# Shaping a minibinder against shikimate kinase

How can a small protein cover a greasy surface while accommodating the charged groups around it? This site on Mobiluncus shikimate kinase poses that problem: its mostly helical surface mixes tryptophan, tyrosine, methionine and leucine with acidic, basic and amide side chains.

Target sequence: MSLPGARLQELAQAISPNLGLPVIGAEDFGSWSPHCAPAVFVLPSDVLESGATDRVEDFRHAGNPVFFLDLPWEDSWHAMNPENLRDPNGLPWRAAYRRLAKSRREQLMAHADHTVDVDGTFTELAHRLLKVITTNGYS

Starting 64-residue minibinder: MPSLEDVLEGYSLEELERLFRRLMRRLKRMRRAGASRRAVRRLERAIFIVFMKIKDRLEARRSR

Modelled complex:
């Protein structure tokens, strides 16, 4: 899980061959079981708002690790194409997003077992995530 | 039960922008009044949904 803009589906697809696990996308989250066959699950972007955090906690209690990809709020902001968000009537969209994203980051981290920094290239991120998974014995 | 996202699908861009401004003012008042952390976080989640809906509508308009 992450702030918007981390490309979670693409990241899951990049690591899945090395883990030998299928990717199950966020659209199927409502049908998931903590005891289903092993897979890489992509959590939905609205996990906090959909009331899905109880299900995430059920997964964790069943022994399934949850990873938070710590995309900086600035990078998340730029991924949203912010020139389209300018309002000539003076809404401070960037400052508002900063506050909302920082609060959202804290709330998401509360449901994660591991935080993985998002920096460098996409390939470097995929390798870093794989290293955290394998070093912690989840594979 | 309809989620906040489902309810907001019926709002125009102008209605979403008015709602966003109203909720941001409410958030400011709640923080100044020392409202509970839970209440503040709940409002912040609602505002985030509204913000993302505004973003989606602006992107859809540009694509046309």
């Amino acid at each position: 899980m992450s702030l918007p803009g981390a490309r979670l589906q693409e990241l899951a697809q990049a690591i899945s061959p090395n883990l030998g696990l299928p990717v199950i996308g966020a659209e199927d989250f409502g049908s998931w079981s903590p005891h289903c066959a092993p897979a890489v699950f992509v959590l939905p972007s609205d996990v906090l708002e959909s009331g899905a955090t109880d299900r995430v906690e059920d997964f964790r209690h069943a022994g399934n690790p949850v990873f938070f990809l710590d995309l900086p709020w600035e990078d998340s902001w730029h991924a949203m194409n912010p020139e389209n968000l300018r309002d000539p009537n003076g809404l401070p969209w960037r400052a508002a997003y900063r506050r909302l994203a920082k609060s959202r980051r804290e709330q998401l981290m509360a449901h994660a077992d591991h935080t993985v920094d998002v920096d460098g290239t996409f390939t470097e991120l995929a390798h870093r995530l794989l290293k955290v998974i394998t070093t912690n014995g989840y594979s | 039960m309809p989620s906040l996202e489902d309810v907001l699908e019926g709002y125009s861009l102008e209605e979403l922008e008015r709602l966003f401004r109203r909720l941001m003012r409410r958030l400011k008042r709640m923080r100044r009044a020392g409202a509970s952390r839970r209440a503040v976080r709940r409002l912040e989640r609602a505002i985030f949904i509204v913000f993302m809906k505004i973003k989606d509508r602006l992107e859809a308009r540009r694509s046309r």

All structures and binding effects described here are inferred by computation, and none has been measured. Each variant is made from the incumbent, the best design so far, and compared with it.

## 1. What does I49A+K55E do to the starting design?

It makes a far poorer predicted binder. In the incumbent's third helix, Ile49 lies against target Glu49 and Lys55 against target Met80, but the variant cannot be placed reliably on the target. Lost packing or the charge reversal could be responsible, and the pair does not separate them.

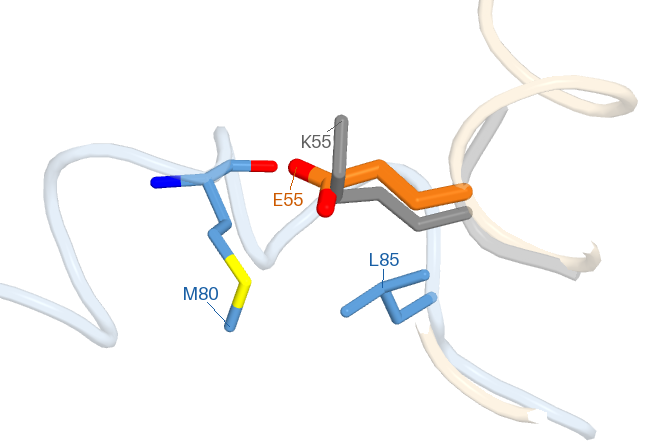
K55E near target Met80 and Leu85, with the variant laid onto the earlier pose, the old side chain gray, the new one orange and target residues blue. These views use one predicted model apiece and draw its polar contacts as dashes; the description keeps to bonds found in a majority of the models.

## 2. How does F48Q+K55T fare?

This variant scores far below the incumbent. Binder Phe48 normally sits among target Pro4, Tyr97 and Arg104, with binder Lys55 against target Met80. After the substitutions, no dependable binding arrangement emerges. Replacing a broad aromatic ring with a polar amide plausibly removes important packing, though Thr55 may share the blame.

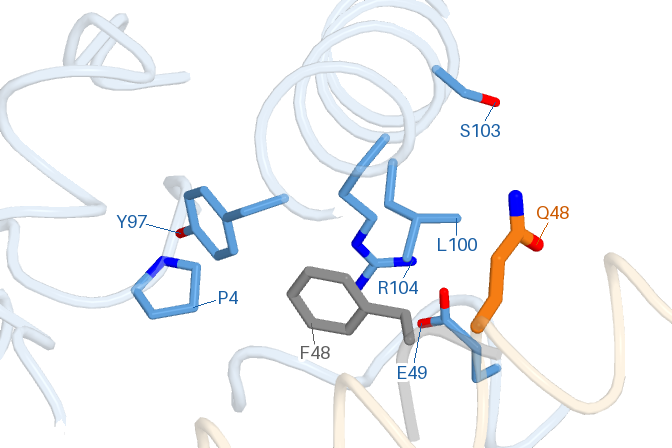
F48Q with target Pro4, Tyr97, Leu100 and Arg104.

## 3. What follows from R45Q+K55R?

Predicted binding is essentially unchanged, so the starting design stays. Binder Gln45 preserves the arginine's contact with target Leu48 and hydrogen bond to target Gln107, and also reaches target Glu49. Binder Arg55 meets target Met80 as lysine did, while binder Glu59 gains a hydrogen bond to target Asn81. The added contacts bring no evident benefit.

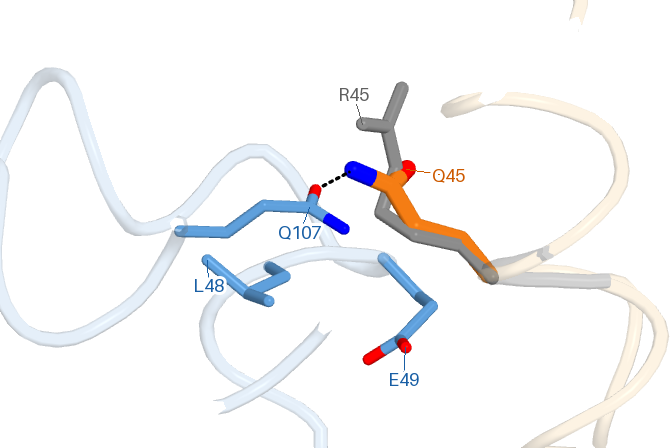
R45Q with target Leu48, Glu49 and Gln107.

## 4. What happens with R45N alone?

It scores about level with the incumbent and is not retained. The shorter binder Asn45 loses touch with target Leu48 but still hydrogen-bonds to target Gln107. This suggests that neither arginine's charge nor its length is essential here, and that a neutral polar group can serve.

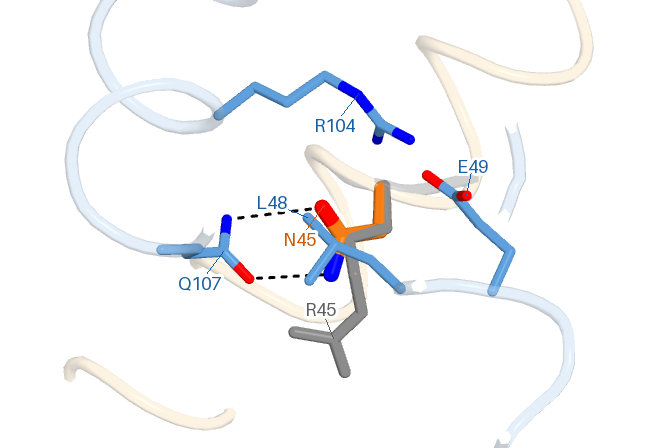
R45N with target Leu48, Glu49, Arg104 and Gln107.

## 5. How does L58A compare?

L58A is predicted to strengthen binding and enters the incumbent. Near the end of the binder's third helix, Leu58 touched target Asn84 and Leu85, whereas Ala58 touches only Asn84. Losing a contact does not explain the gain. Alanine favors helices, and its small size may let this end settle more comfortably.

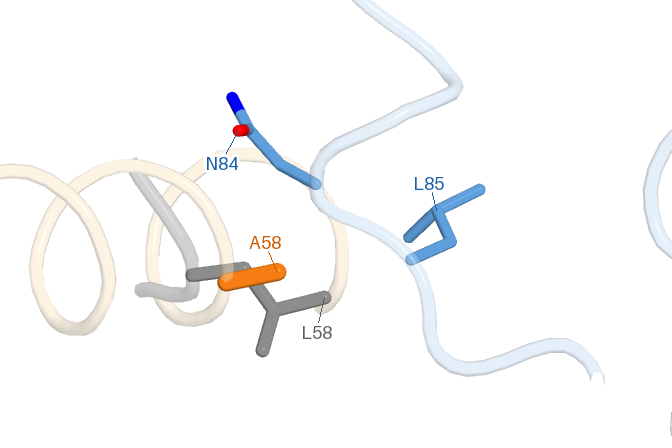
L58A with target Asn84 and Leu85.

## 6. What is the effect of E44Q+F51Y?

The pair is predicted to weaken binding greatly. Binder Phe51 was surrounded by target Trp77, Met80, Leu85, Trp93 and Tyr97, while binder Glu44 touched target Leu100 and hydrogen-bonded to target Ser103. The variant has no trustworthy placement. Burying tyrosine's hydroxyl in such greasy surroundings could be costly, although removing the charge at binder position 44 may also matter.

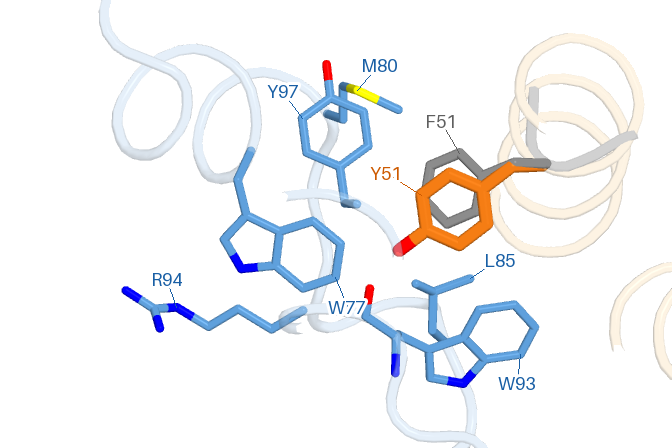
F51Y laid onto the earlier pose, with target Trp77, Met80, Leu85, Trp93 and Tyr97.

## 7. Where does R21Y+R41M land?

It scores roughly the same, and the incumbent stands. In the binder's second helix, Tyr21 takes over arginine's contact with target Leu91. In the third, Met41 stays against target Gln107 but cannot keep the salt bridge to target Glu106. Binder Arg37 now forms that bridge, and binder Phe20 reaches target Leu100, which may offset the loss.

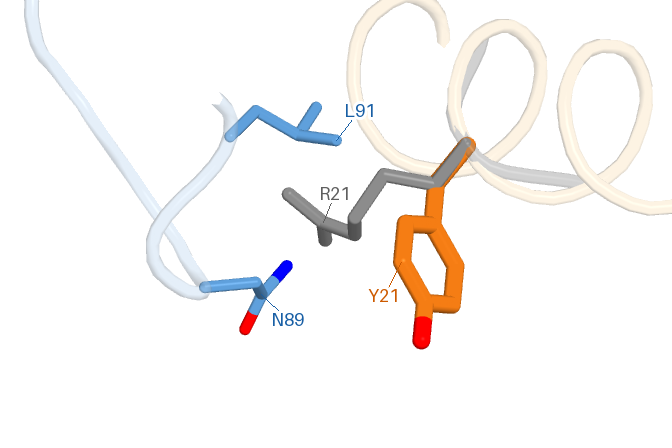
R21Y with target Asn89 and Leu91.

## 8. What comes of E17T+I47M?

The result is a better predicted binder, and both substitutions carry forward. In the binder's second helix, Thr17 gives up glutamate's salt bridge to target Arg86 but remains against target Trp93. Binder Met47 meets target Leu100, as isoleucine did. Binder Phe20 and Arg45 also gain packing against target Leu100 and Gln107, respectively. Flexible methionine may permit a closer fit, but neither substitution can be credited alone.

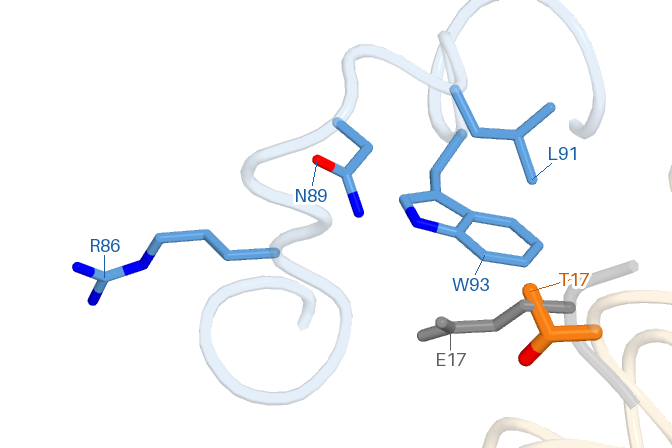
E17T with target Arg86, Asn89, Leu91 and Trp93.

## 9. How does the design respond to R41Q+K55V?

This variant scores above the incumbent and replaces it. Binder Gln41 keeps contact with target Gln107 while losing the salt bridge to target Glu106. Binder Val55 touches target Leu85 as well as Met80. Meanwhile, binder Phe51 loses target Leu85, and binder Glu59 loses its hydrogen bond to target Asn81. A compact hydrocarbon plausibly suits methionine and leucine neighbors better than lysine does, though the gain belongs to the pair.

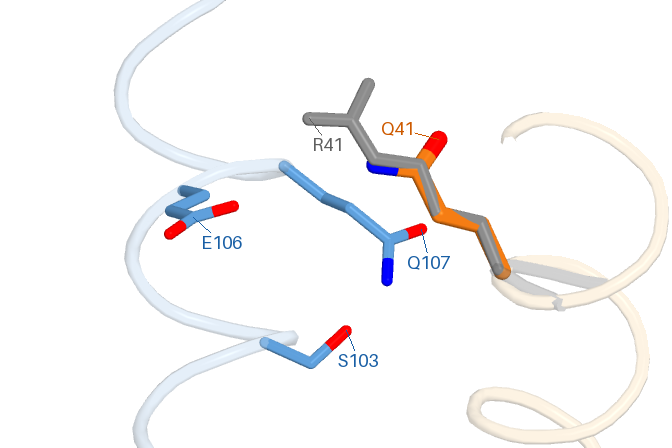
R41Q with target Ser103, Glu106 and Gln107.

## 10. What does E59Y+R62T change?

It is predicted to weaken binding and is set aside. At the end of the binder's third helix, Tyr59 only grazes target Asn81 and Asn84, much as glutamate did, and Thr62 retains arginine's contact with target Asn84. These similar contacts leave the decline unexplained.

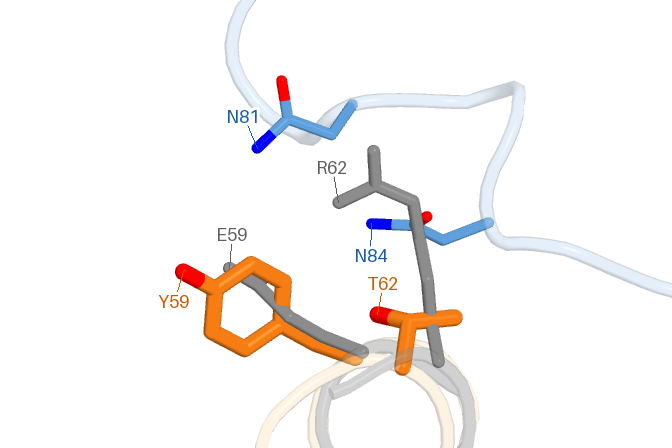
E59Y+R62T with target Asn81 and Asn84.

## 11. How does E44S+M47A turn out?

It scores below the incumbent. Binder Ser44 only brushes target Leu100 and Ser103, losing glutamate's hydrogen bond to the latter. Binder Ala47 still touches target Leu100, and binder Met24 now does too. Shortening both side chains probably leaves this patch less well covered, despite the added contact.

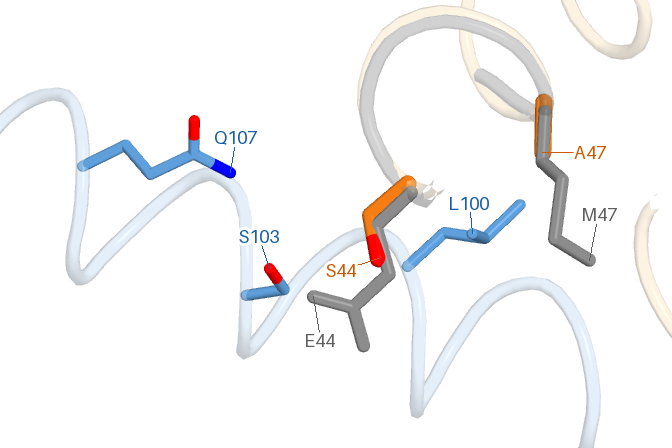
E44S+M47A with target Leu100, Ser103 and Gln107.

## 12. What about E5D+M47F?

This is a much poorer predicted binder. Glu5, in the binder's first helix, sat near the similarly charged target Asp46, and binder Met47 rested against target Leu100. No reliable complex emerges for the variant. Aspartate preserves the negative charge, while a rigid phenyl ring may not fit where isoleucine and methionine do. Crowding is plausible, but this pair cannot establish it.

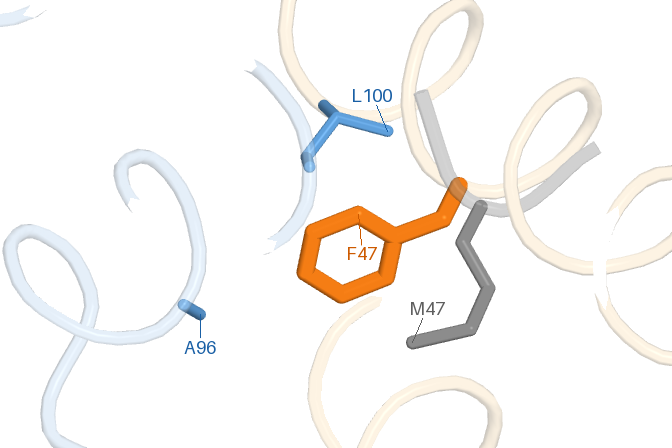
M47F with target Ala96 and Leu100.

## 13. Where does R45H+I54F stand?

The variant scores below the incumbent. Binder His45 keeps the hydrogen bond to target Gln107 and contact with target Leu48, trading packing against Gln107 for target Glu49. Binder Phe54 adds target Leu85 to isoleucine's contact with target Trp93, but binder Phe48 loses target Tyr97. The new rings may make local contacts at the expense of the fit elsewhere.

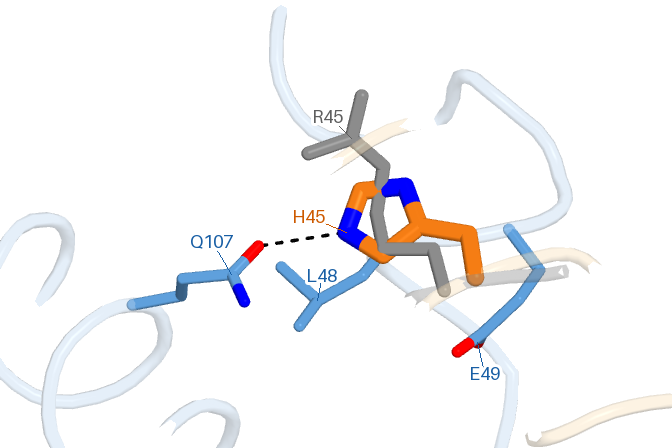
R45H with target Leu48, Glu49 and Gln107.

## 14. What results from R37M+I54V?

Predicted binding weakens sharply, and the binder sits differently on the target. Binder Arg37 had formed a salt bridge with target Glu106, whereas Met37 finds no lasting partner. Binder position 54 moves from target Trp93 to target Pro82. Either the lost charge pair or the smaller hydrophobic side chain could have unsettled the original arrangement.

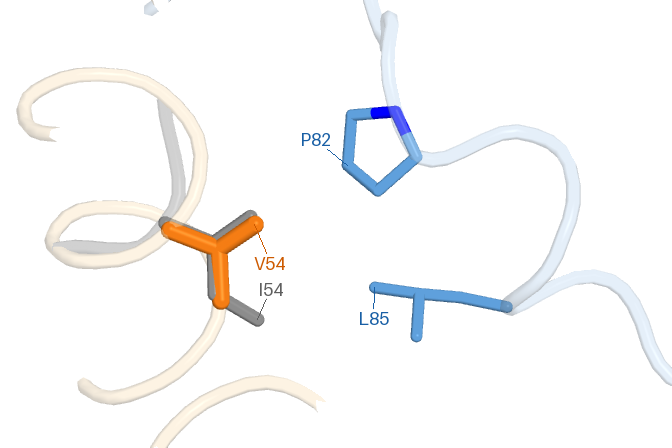
I54V with target Pro82 and Leu85, the old binder laid onto the new pose.

## 15. What does Q41F do on its own?

It scores far below the incumbent. Binder Gln41 lay against target Gln107, but Phe41 meets target Leu100 in an altered binding arrangement. Arginine, methionine and glutamine have all been accommodated here, so the difficulty is probably the ring's rigid bulk, or its preference for a greasier neighbor, more than lost polarity alone.

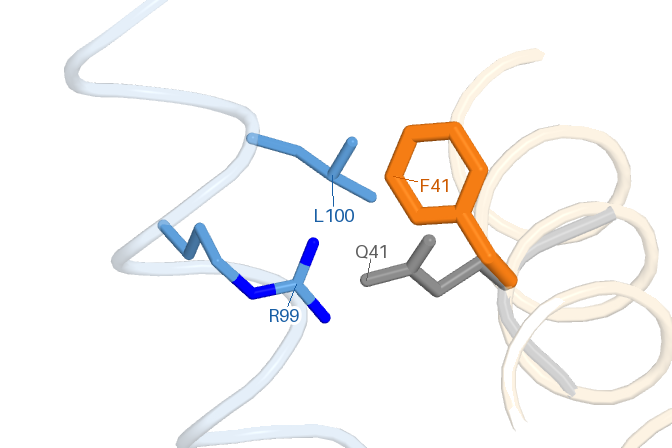
Q41F with target Arg99 and Leu100, the old binder laid onto the new pose.

## 16. How does L23Q+R31E perform?

It is a better predicted binder and becomes the incumbent. In the binder's second helix, Arg31 placed a positive charge near target Arg99. Glu31 forms a salt bridge with that arginine, and binder Leu27 now rests against it too. Binder position 23 has no persistent target contact before or after. Turning repulsion into attraction is the likeliest explanation, although a contribution from L23Q cannot be excluded.

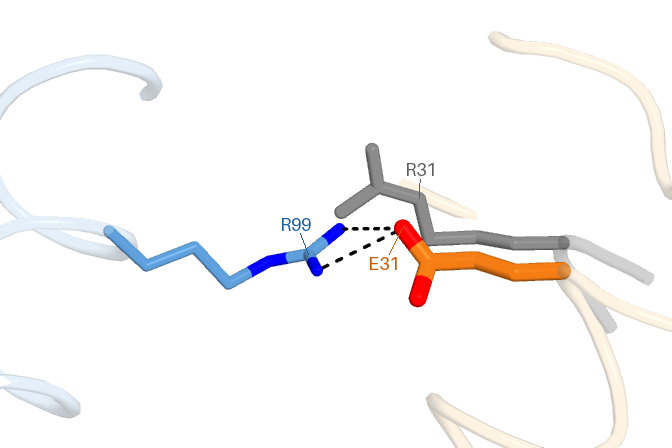
R31E with target Arg99.

## Which design comes out best?

Variant 16 does, scoring far above the start with a confidently predicted interface. It carries E17T+L23Q+R31E+R41Q+I47M+K55V+L58A.

Final sequence: MPSLEDVLEGYSLEELTRLFRRQMRRLKRMERAGASRRAVQRLERAMFIVFMKIVDRAEARRSR

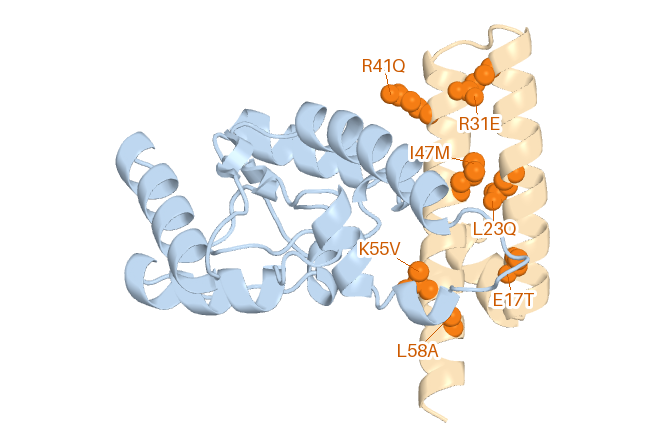
The whole final complex, with the target pale blue, the binder pale orange and side chains that differ from the start as orange spheres.

## What does this target want from a binder?

The predictions favor a hydrophobic face on the binder's third helix. Binder Phe48 lies against target Pro4, Tyr97 and Arg104, and binder Phe51 among target Trp77, Met80, Trp93, Tyr97 and Leu100. Around them, the best binder places flexible Met47 against target Leu100, Ile54 against target Trp93, compact Val55 against target Met80 and Leu85, and small Ala58 beside target Asn84. Phe20 extends this face from the binder's second helix.

At the rim, the predictions favor complementary charges: binder Glu31 and Glu44 by target Arg99, binder Arg37 by target Glu106, and binder Arg62 by target Glu83. Binder position 45 accepts arginine or an amide that hydrogen-bonds to target Gln107, while position 41 suits a flexible side chain.

The predictions argue against phenylalanine at binder position 41. With less certainty, because the substitutions came in pairs, they also disfavor added polarity at binder positions 48 and 51, aromatic bulk at 47 and 54, an acid at 55, and shortening 44 and 47 together.